Engineer: The target is the sulfur relay protein TusB/DsrH from Marinomonas.

Target sequence: MTLHQINQLSYSNDTESLWQQSLKQGDAVLLIEEAILRLTQVHSTHMTSLEEKHIRLYYLQRDAEAYGIEPSLGQALSDTEWVELTFSAPSHISW

Starting nanobody, numbered sequentially: QVQLVESGGGMVQPGGSLRLSCAASGFTVEDRYMSWVRRAPGKGPEWVSDISGKRGYTYYADSVKGRFTISRDNAKNTLYLQMNSLKPEDTALYYCVKFDGVDNYGGASWGQGTQVTVSS

A model of the two together, with the target as the first chain:
Amino acid sequence: MTLHQINQLSYSNDTESLWQQSLKQGDAVLLIEEAILRLTQVHSTHMTSLEEKHIRLYYLQRDAEAYGIEPSLGQALSDTEWVELTFSAPSHISW
Amino acid sequence: QVQLVESGGGMVQPGGSLRLSCAASGFTVEDRYMSWVRRAPGKGPEWVSDISGKRGYTYYADSVKGRFTISRDNAKNTLYLQMNSLKPEDTALYYCVKFDGVDNYGGASWGQGTQVTVSS
Repeated sequence: MTLHQINQLSYSNDTESLWQQSLKQGDAVLLIEEAILRLTQVHSTHMTSLEEKHIRLYYLQRDAEAYGIEPSLGQALSDTEWVELTFSAPSHISW
Repeated sequence: QVQLVESGGGMVQPGGSLRLSCAASGFTVEDRYMSWVRRAPGKGPEWVSDISGKRGYTYYADSVKGRFTISRDNAKNTLYLQMNSLKPEDTALYYCVKFDGVDNYGGASWGQGTQVTVSS
């Protein structure tokens, strides 16, 4: 299992392709900072597709609050839960 | 305080059915990835099934796909596992698991477990 941390709404075309192609069933995606905006309805089709494929979707609650967003998918993490997730993951990639 | 209480286990003949329940308190089941995990005698934990939070997508281990169904009743804050066509290899202690943002069960909240025994 690899934890993929995503911090931008959109990366370069090459980086977007690479991180999405690197996902495997059982991996997790954690959205922080600007990437929270990927959970708005206008952008969320990709994220729904990931959950359908059994990729766990997390977001940092503090960042969702900062953007004024109440996501309709994914699981909110506290700062403590964020630290615990990153510590326990066998593999971690920050994109 | 988070609590998970499993029930519905018992002894059943091969081919039989059981429905497991997990009553949750201290959090909202609909907001979390929830899992059933089992531990057979002398073995480590084996993942059985997941359900995603708000969307309710369901996932199954290959060994149980087509026979087991995970579900929940959000009004009762309760998770279920319907087990059909039970086999002796399904004999295990079954746990309801709440993921607290930690993978591989290390930081997850567990219930006490409910025993399922499939006698040949």

All structures and binding effects here are computed, not measured.

The first mutation is G101L in CDR3, where the binder's glycine only grazes target Tyr58, Gln75 and Leu85. What happens?

Analyst: The variant is predicted to bind better and becomes the baseline. Leu101 rests against target Leu85 and Ser88, probably burying helix surface that glycine leaves uncovered.

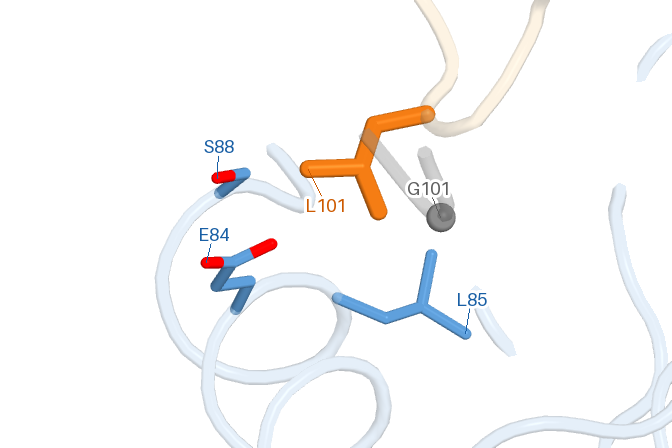
G101L near target Glu84, Leu85 and Ser88, with the old binder laid onto the new pose (old residue gray, new orange, target blue). Only one of the repeated predictions is pictured each time, with dashes for its possible hydrogen bonds; the text goes by what most predictions agree on, which may be fewer bonds.

Engineer: In CDR1, binder Arg32 lies against target Gln75 and forms a salt bridge with Glu81. What does R32S do?

Analyst: It is predicted to impair binding severely, so arginine stays. No reliable pose emerges, but serine may be too short to cover Gln75.

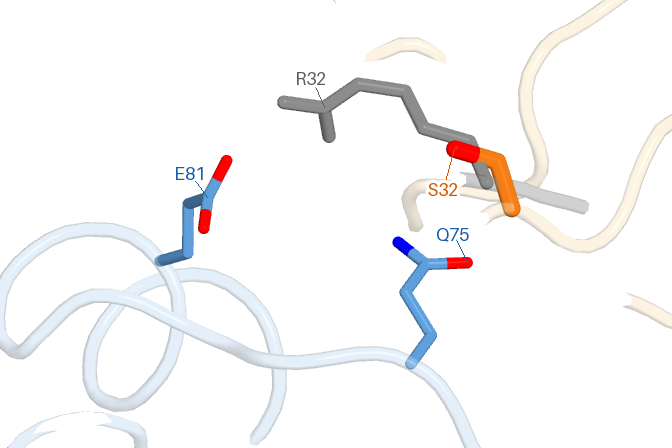
R32S with target Gln75 and Glu81.

Engineer: And L101K, replacing the leucine that meets target Leu85 and Ser88?

Analyst: That is a far poorer predicted binder, with no dependable placement on the target. Burying a charge against Leu85 is probably costly. Leucine remains.

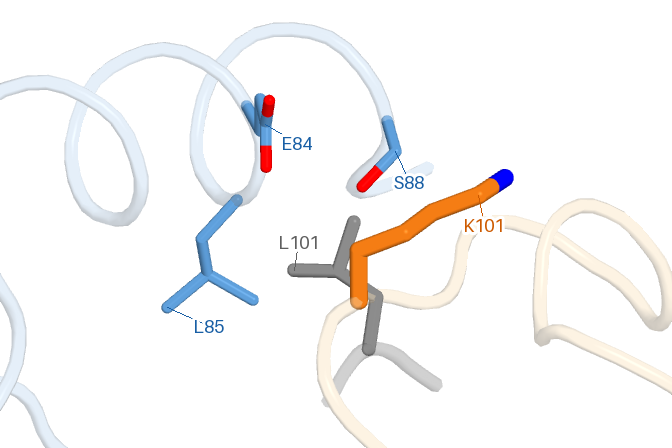
L101K beside target Glu84, Leu85 and Ser88.

Engineer: R32F returns to the arginine touching target Gln75 and Glu81. How does a ring fare?

Analyst: It is predicted to be harmful and is set aside. Phenylalanine keeps the Gln75 contact but forms no salt bridge. A wholly nonpolar side chain may be a poor match for this polar patch.

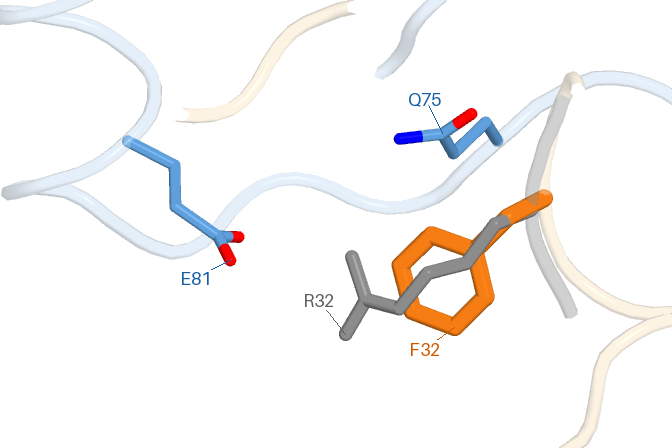
R32F with target Gln75 and Glu81.

Engineer: Binder Tyr33 contacts target Glu51, Arg56, Tyr58 and Gln75. It hydrogen-bonds to Glu51 and the Leu57 backbone, and has a backbone hydrogen bond with Gln75. What about Y33V?

Analyst: The variant is predicted to bind far worse, so tyrosine stays. There is no trustworthy pose to inspect, but valine lacks both the ring and the hydroxyl that presumably tie these residues together.

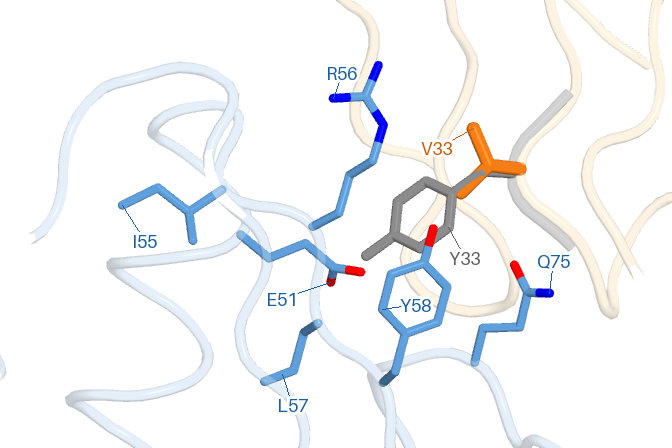
Y33V laid onto the earlier design's pose, among target Glu51, Arg56, Leu57, Tyr58 and Gln75.

Engineer: D31N removes a charge from a CDR1 residue that just brushes target Gln75. Does that matter?

Analyst: It is predicted to be harmless, with no gain, and the baseline stands. Asn31 only skims target Gly74 and Gln75, so it is probably too peripheral to matter. Binder Asp103 also picks up target Pro90, without evident benefit.

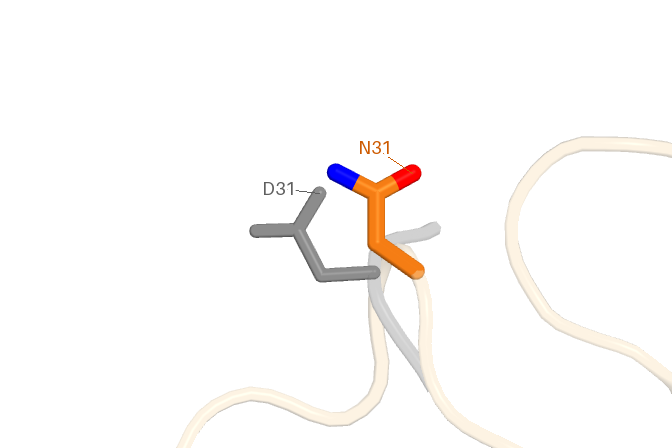
D31N, with no target residue close enough to draw.

Engineer: Binder Val102 has no consistent target contact in the baseline. What comes of V102L?

Analyst: Predicted binding is about the same, so valine is kept. Leucine reaches target Met1, but that contact apparently adds little.

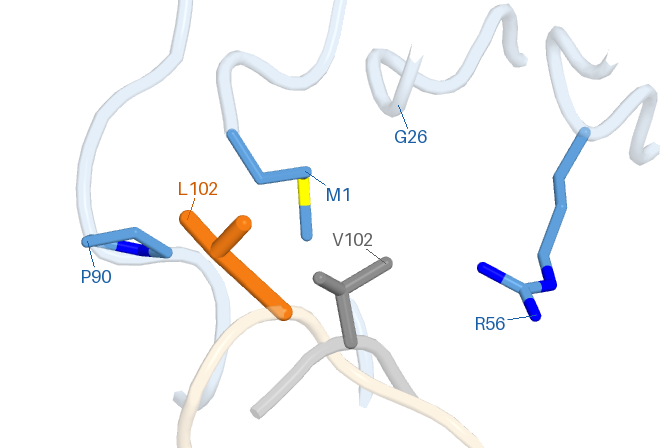
V102L near target Met1, Gly26, Arg56 and Pro90.

Engineer: And V102P, at the same unengaged valine?

Analyst: This is predicted to be neutral too, and is not adopted. Proline also meets target Met1. The position seems to tolerate quite different nonpolar shapes.

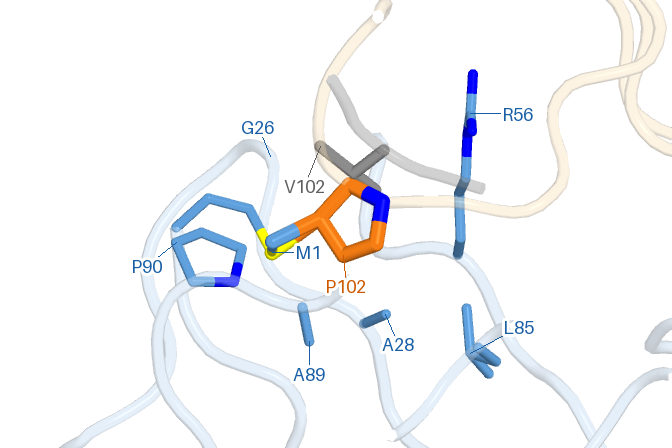
V102P with target residues including Met1, Arg56 and Pro90.

Engineer: Binder Asp100, in CDR3, makes only glancing contact with target Tyr58 and Leu85. How does D100L do?

Analyst: It is predicted to improve binding and joins the baseline. Leu100 nestles against target Tyr58, Glu84 and Leu85, with a backbone hydrogen bond to Tyr58. It likely covers nonpolar surface while removing a negative charge near an acidic helix. Elsewhere, binder Ser35 and the Phe99 backbone gain hydrogen bonds to target Arg56, and binder Val102 meets target His54.

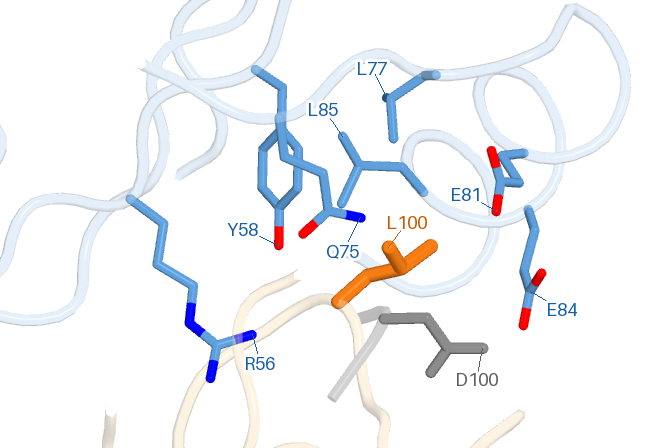
D100L amid target Tyr58, Glu81, Glu84 and Leu85.

Engineer: Next door, binder Phe99 engages target Arg56 through that backbone hydrogen bond. What does F99A give?

Analyst: A better predicted binder, which becomes the baseline. Ala99 keeps the bond, binder Leu100 adds a backbone bond to Arg56, and binder Lys54 touches target Pro71. Removing the bulky ring may let CDR3 settle more closely along the target strand.

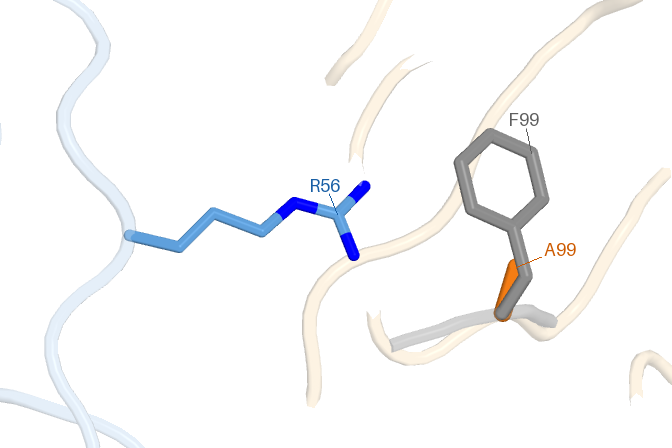
F99A next to target Arg56.

Engineer: S35W replaces the CDR1 serine that hydrogen-bonds to target Arg56. What is the effect?

Analyst: It is predicted to impair binding, so serine remains. Trp35 finds no lasting target contact. Binder Ala99 and Leu100 lose their backbone bonds to Arg56, and binder Lys54 leaves target Pro71. The large ring probably disturbs the fit around Arg56.

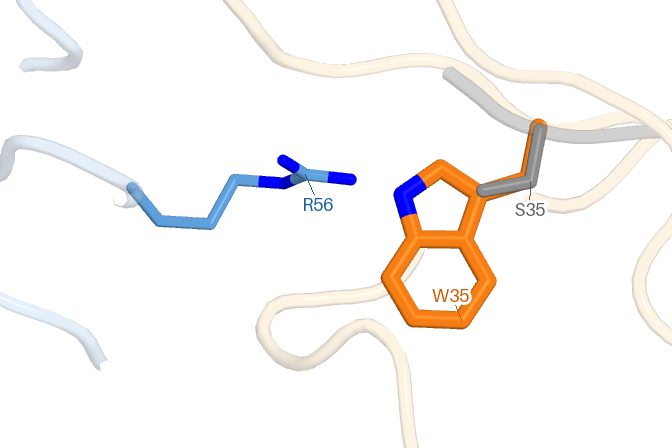
S35W beside target Arg56.

Engineer: What about S35D, putting an acid where that serine meets Arg56?

Analyst: The variant is predicted to bind about as well, and the baseline is unchanged. Asp35 forms a salt bridge with target Arg56, as does binder Lys98 with target Glu81. Binder Asp50 and Val102 gain packing against target His54 and Gly26, respectively, while binder Tyr59 loses its packing against target Glu51. The cost of stripping water from the acid may cancel the gains.

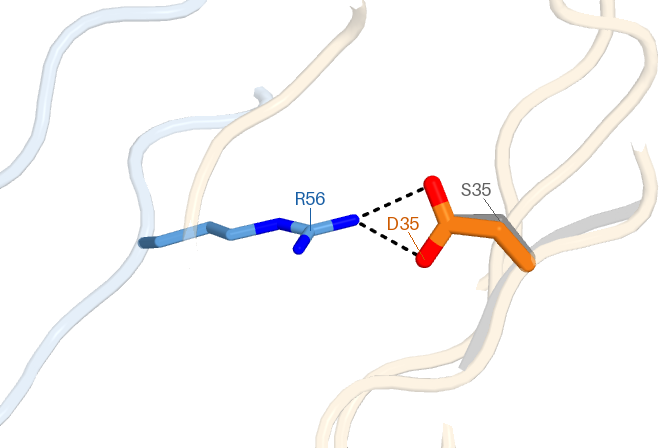
S35D beside target Arg56.

Engineer: In CDR2, binder Asp50 hydrogen-bonds to target His54 and forms a salt bridge with Arg56. How does D50K fare?

Analyst: It is predicted to be very harmful, so aspartate stays. No convincing complex forms. Lysine presumably turns attraction to Arg56 into repulsion, and may crowd the site too.

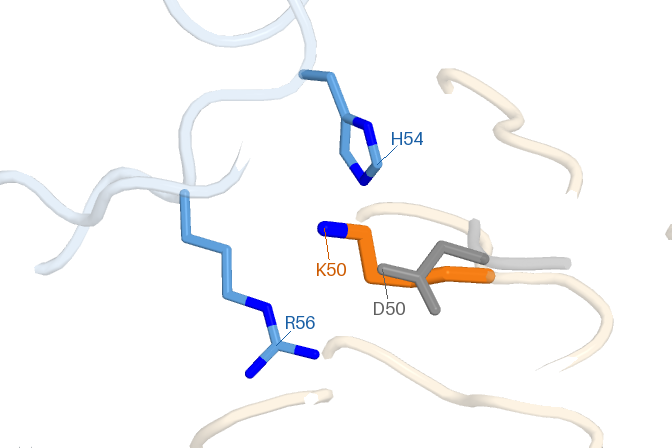
D50K with target His54 and Arg56.

Engineer: Binder Gly53, also in CDR2, has no stable contact with the target. What happens with G53P?

Analyst: The mutation is predicted to be helpful and is carried forward. Pro53 sits against target Gly74 and Gln75. Binder Lys54 trades its packing against target Pro71 for a hydrogen bond to that residue's backbone, and binder Arg55 gains one to target Thr48. Proline may both fill a gap and stiffen the loop in a suitable shape.

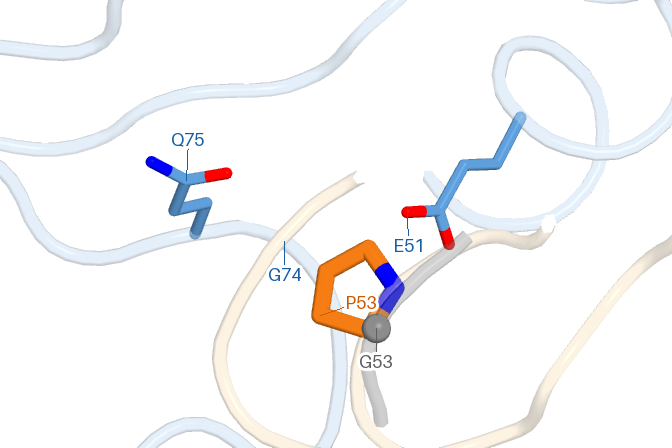
G53P near target Glu51, Gly74 and Gln75.

Engineer: Binder Arg32 still contacts target Gln75 and pairs with Glu81. What does R32H do?

Analyst: It is predicted to be harmless but no better, so arginine is retained. Histidine keeps the Gln75 contact without the salt bridge, which suggests that bridge is dispensable, at least in this baseline. Size combined with polarity could explain why histidine fares better than serine or phenylalanine, though those variants come from an earlier baseline.

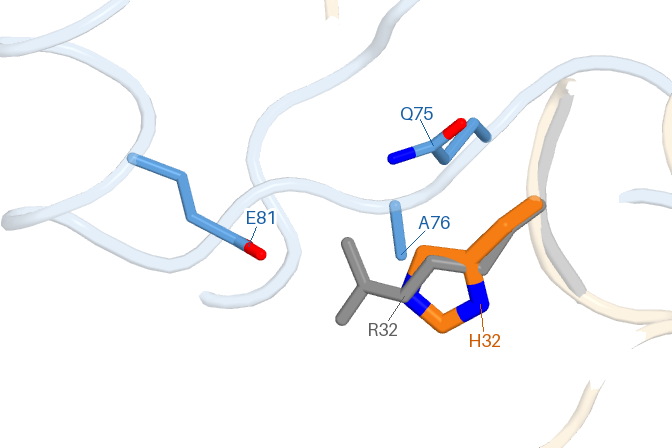
R32H with target Gln75, Ala76 and Glu81.

Engineer: Binder Leu101 now lies against target Met1, Leu85, Ser88 and Ala89. And L101F?

Analyst: It is predicted to leave binding much the same, and leucine stays. Phenylalanine touches the same residues, so this patch appears to accept either large hydrophobic side chain.

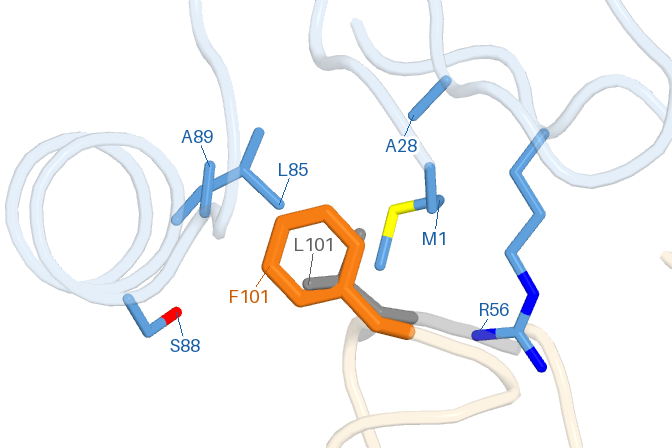
L101F among target Met1, Leu85, Ser88 and Ala89.

Engineer: Which design comes out best overall?

Analyst: The one combining G53P, F99A, D100L and G101L. It is predicted to bind far better than the starting nanobody, and its interface is modelled with confidence.

Final sequence: QVQLVESGGGMVQPGGSLRLSCAASGFTVEDRYMSWVRRAPGKGPEWVSDISPKRGYTYYADSVKGRFTISRDNAKNTLYLQMNSLKPEDTALYYCVKALLVDNYGGASWGQGTQVTVSS

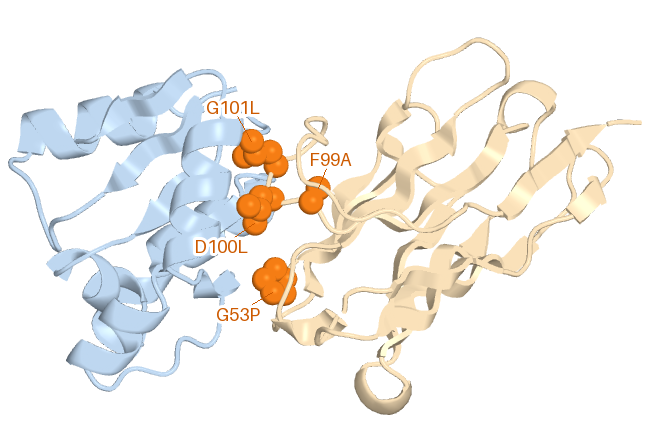
The whole final complex, with the target pale blue, the binder pale orange and the side chains that differ from the start as orange spheres.

Engineer: So what does this target want from a binder?

Analyst: The predictions favor hydrophobic side chains in CDR3: leucine at binder position 100 against target Tyr58 and Leu85, and leucine or phenylalanine at 101 against target Met1, Leu85 and Ala89. They prefer small alanine to phenylalanine at binder position 99, where the backbone does the bonding, and proline to glycine at 53, beside target Gly74 and Gln75.

On the polar side, they favor keeping binder Tyr33, with its ring and hydrogen bonds, and acidic binder Asp50 opposite target His54 and Arg56. Binder position 35 suits a compact partner for Arg56, serine or aspartate, while 32 suits a sizeable polar residue, arginine or histidine, against target Gln75. Binder positions 31 and 102 tolerate the changes tried, without gain.

The predictions argue against lysine at binder positions 50 and 101, a bulky ring at 35, valine at 33, and a very short or wholly nonpolar side chain at 32.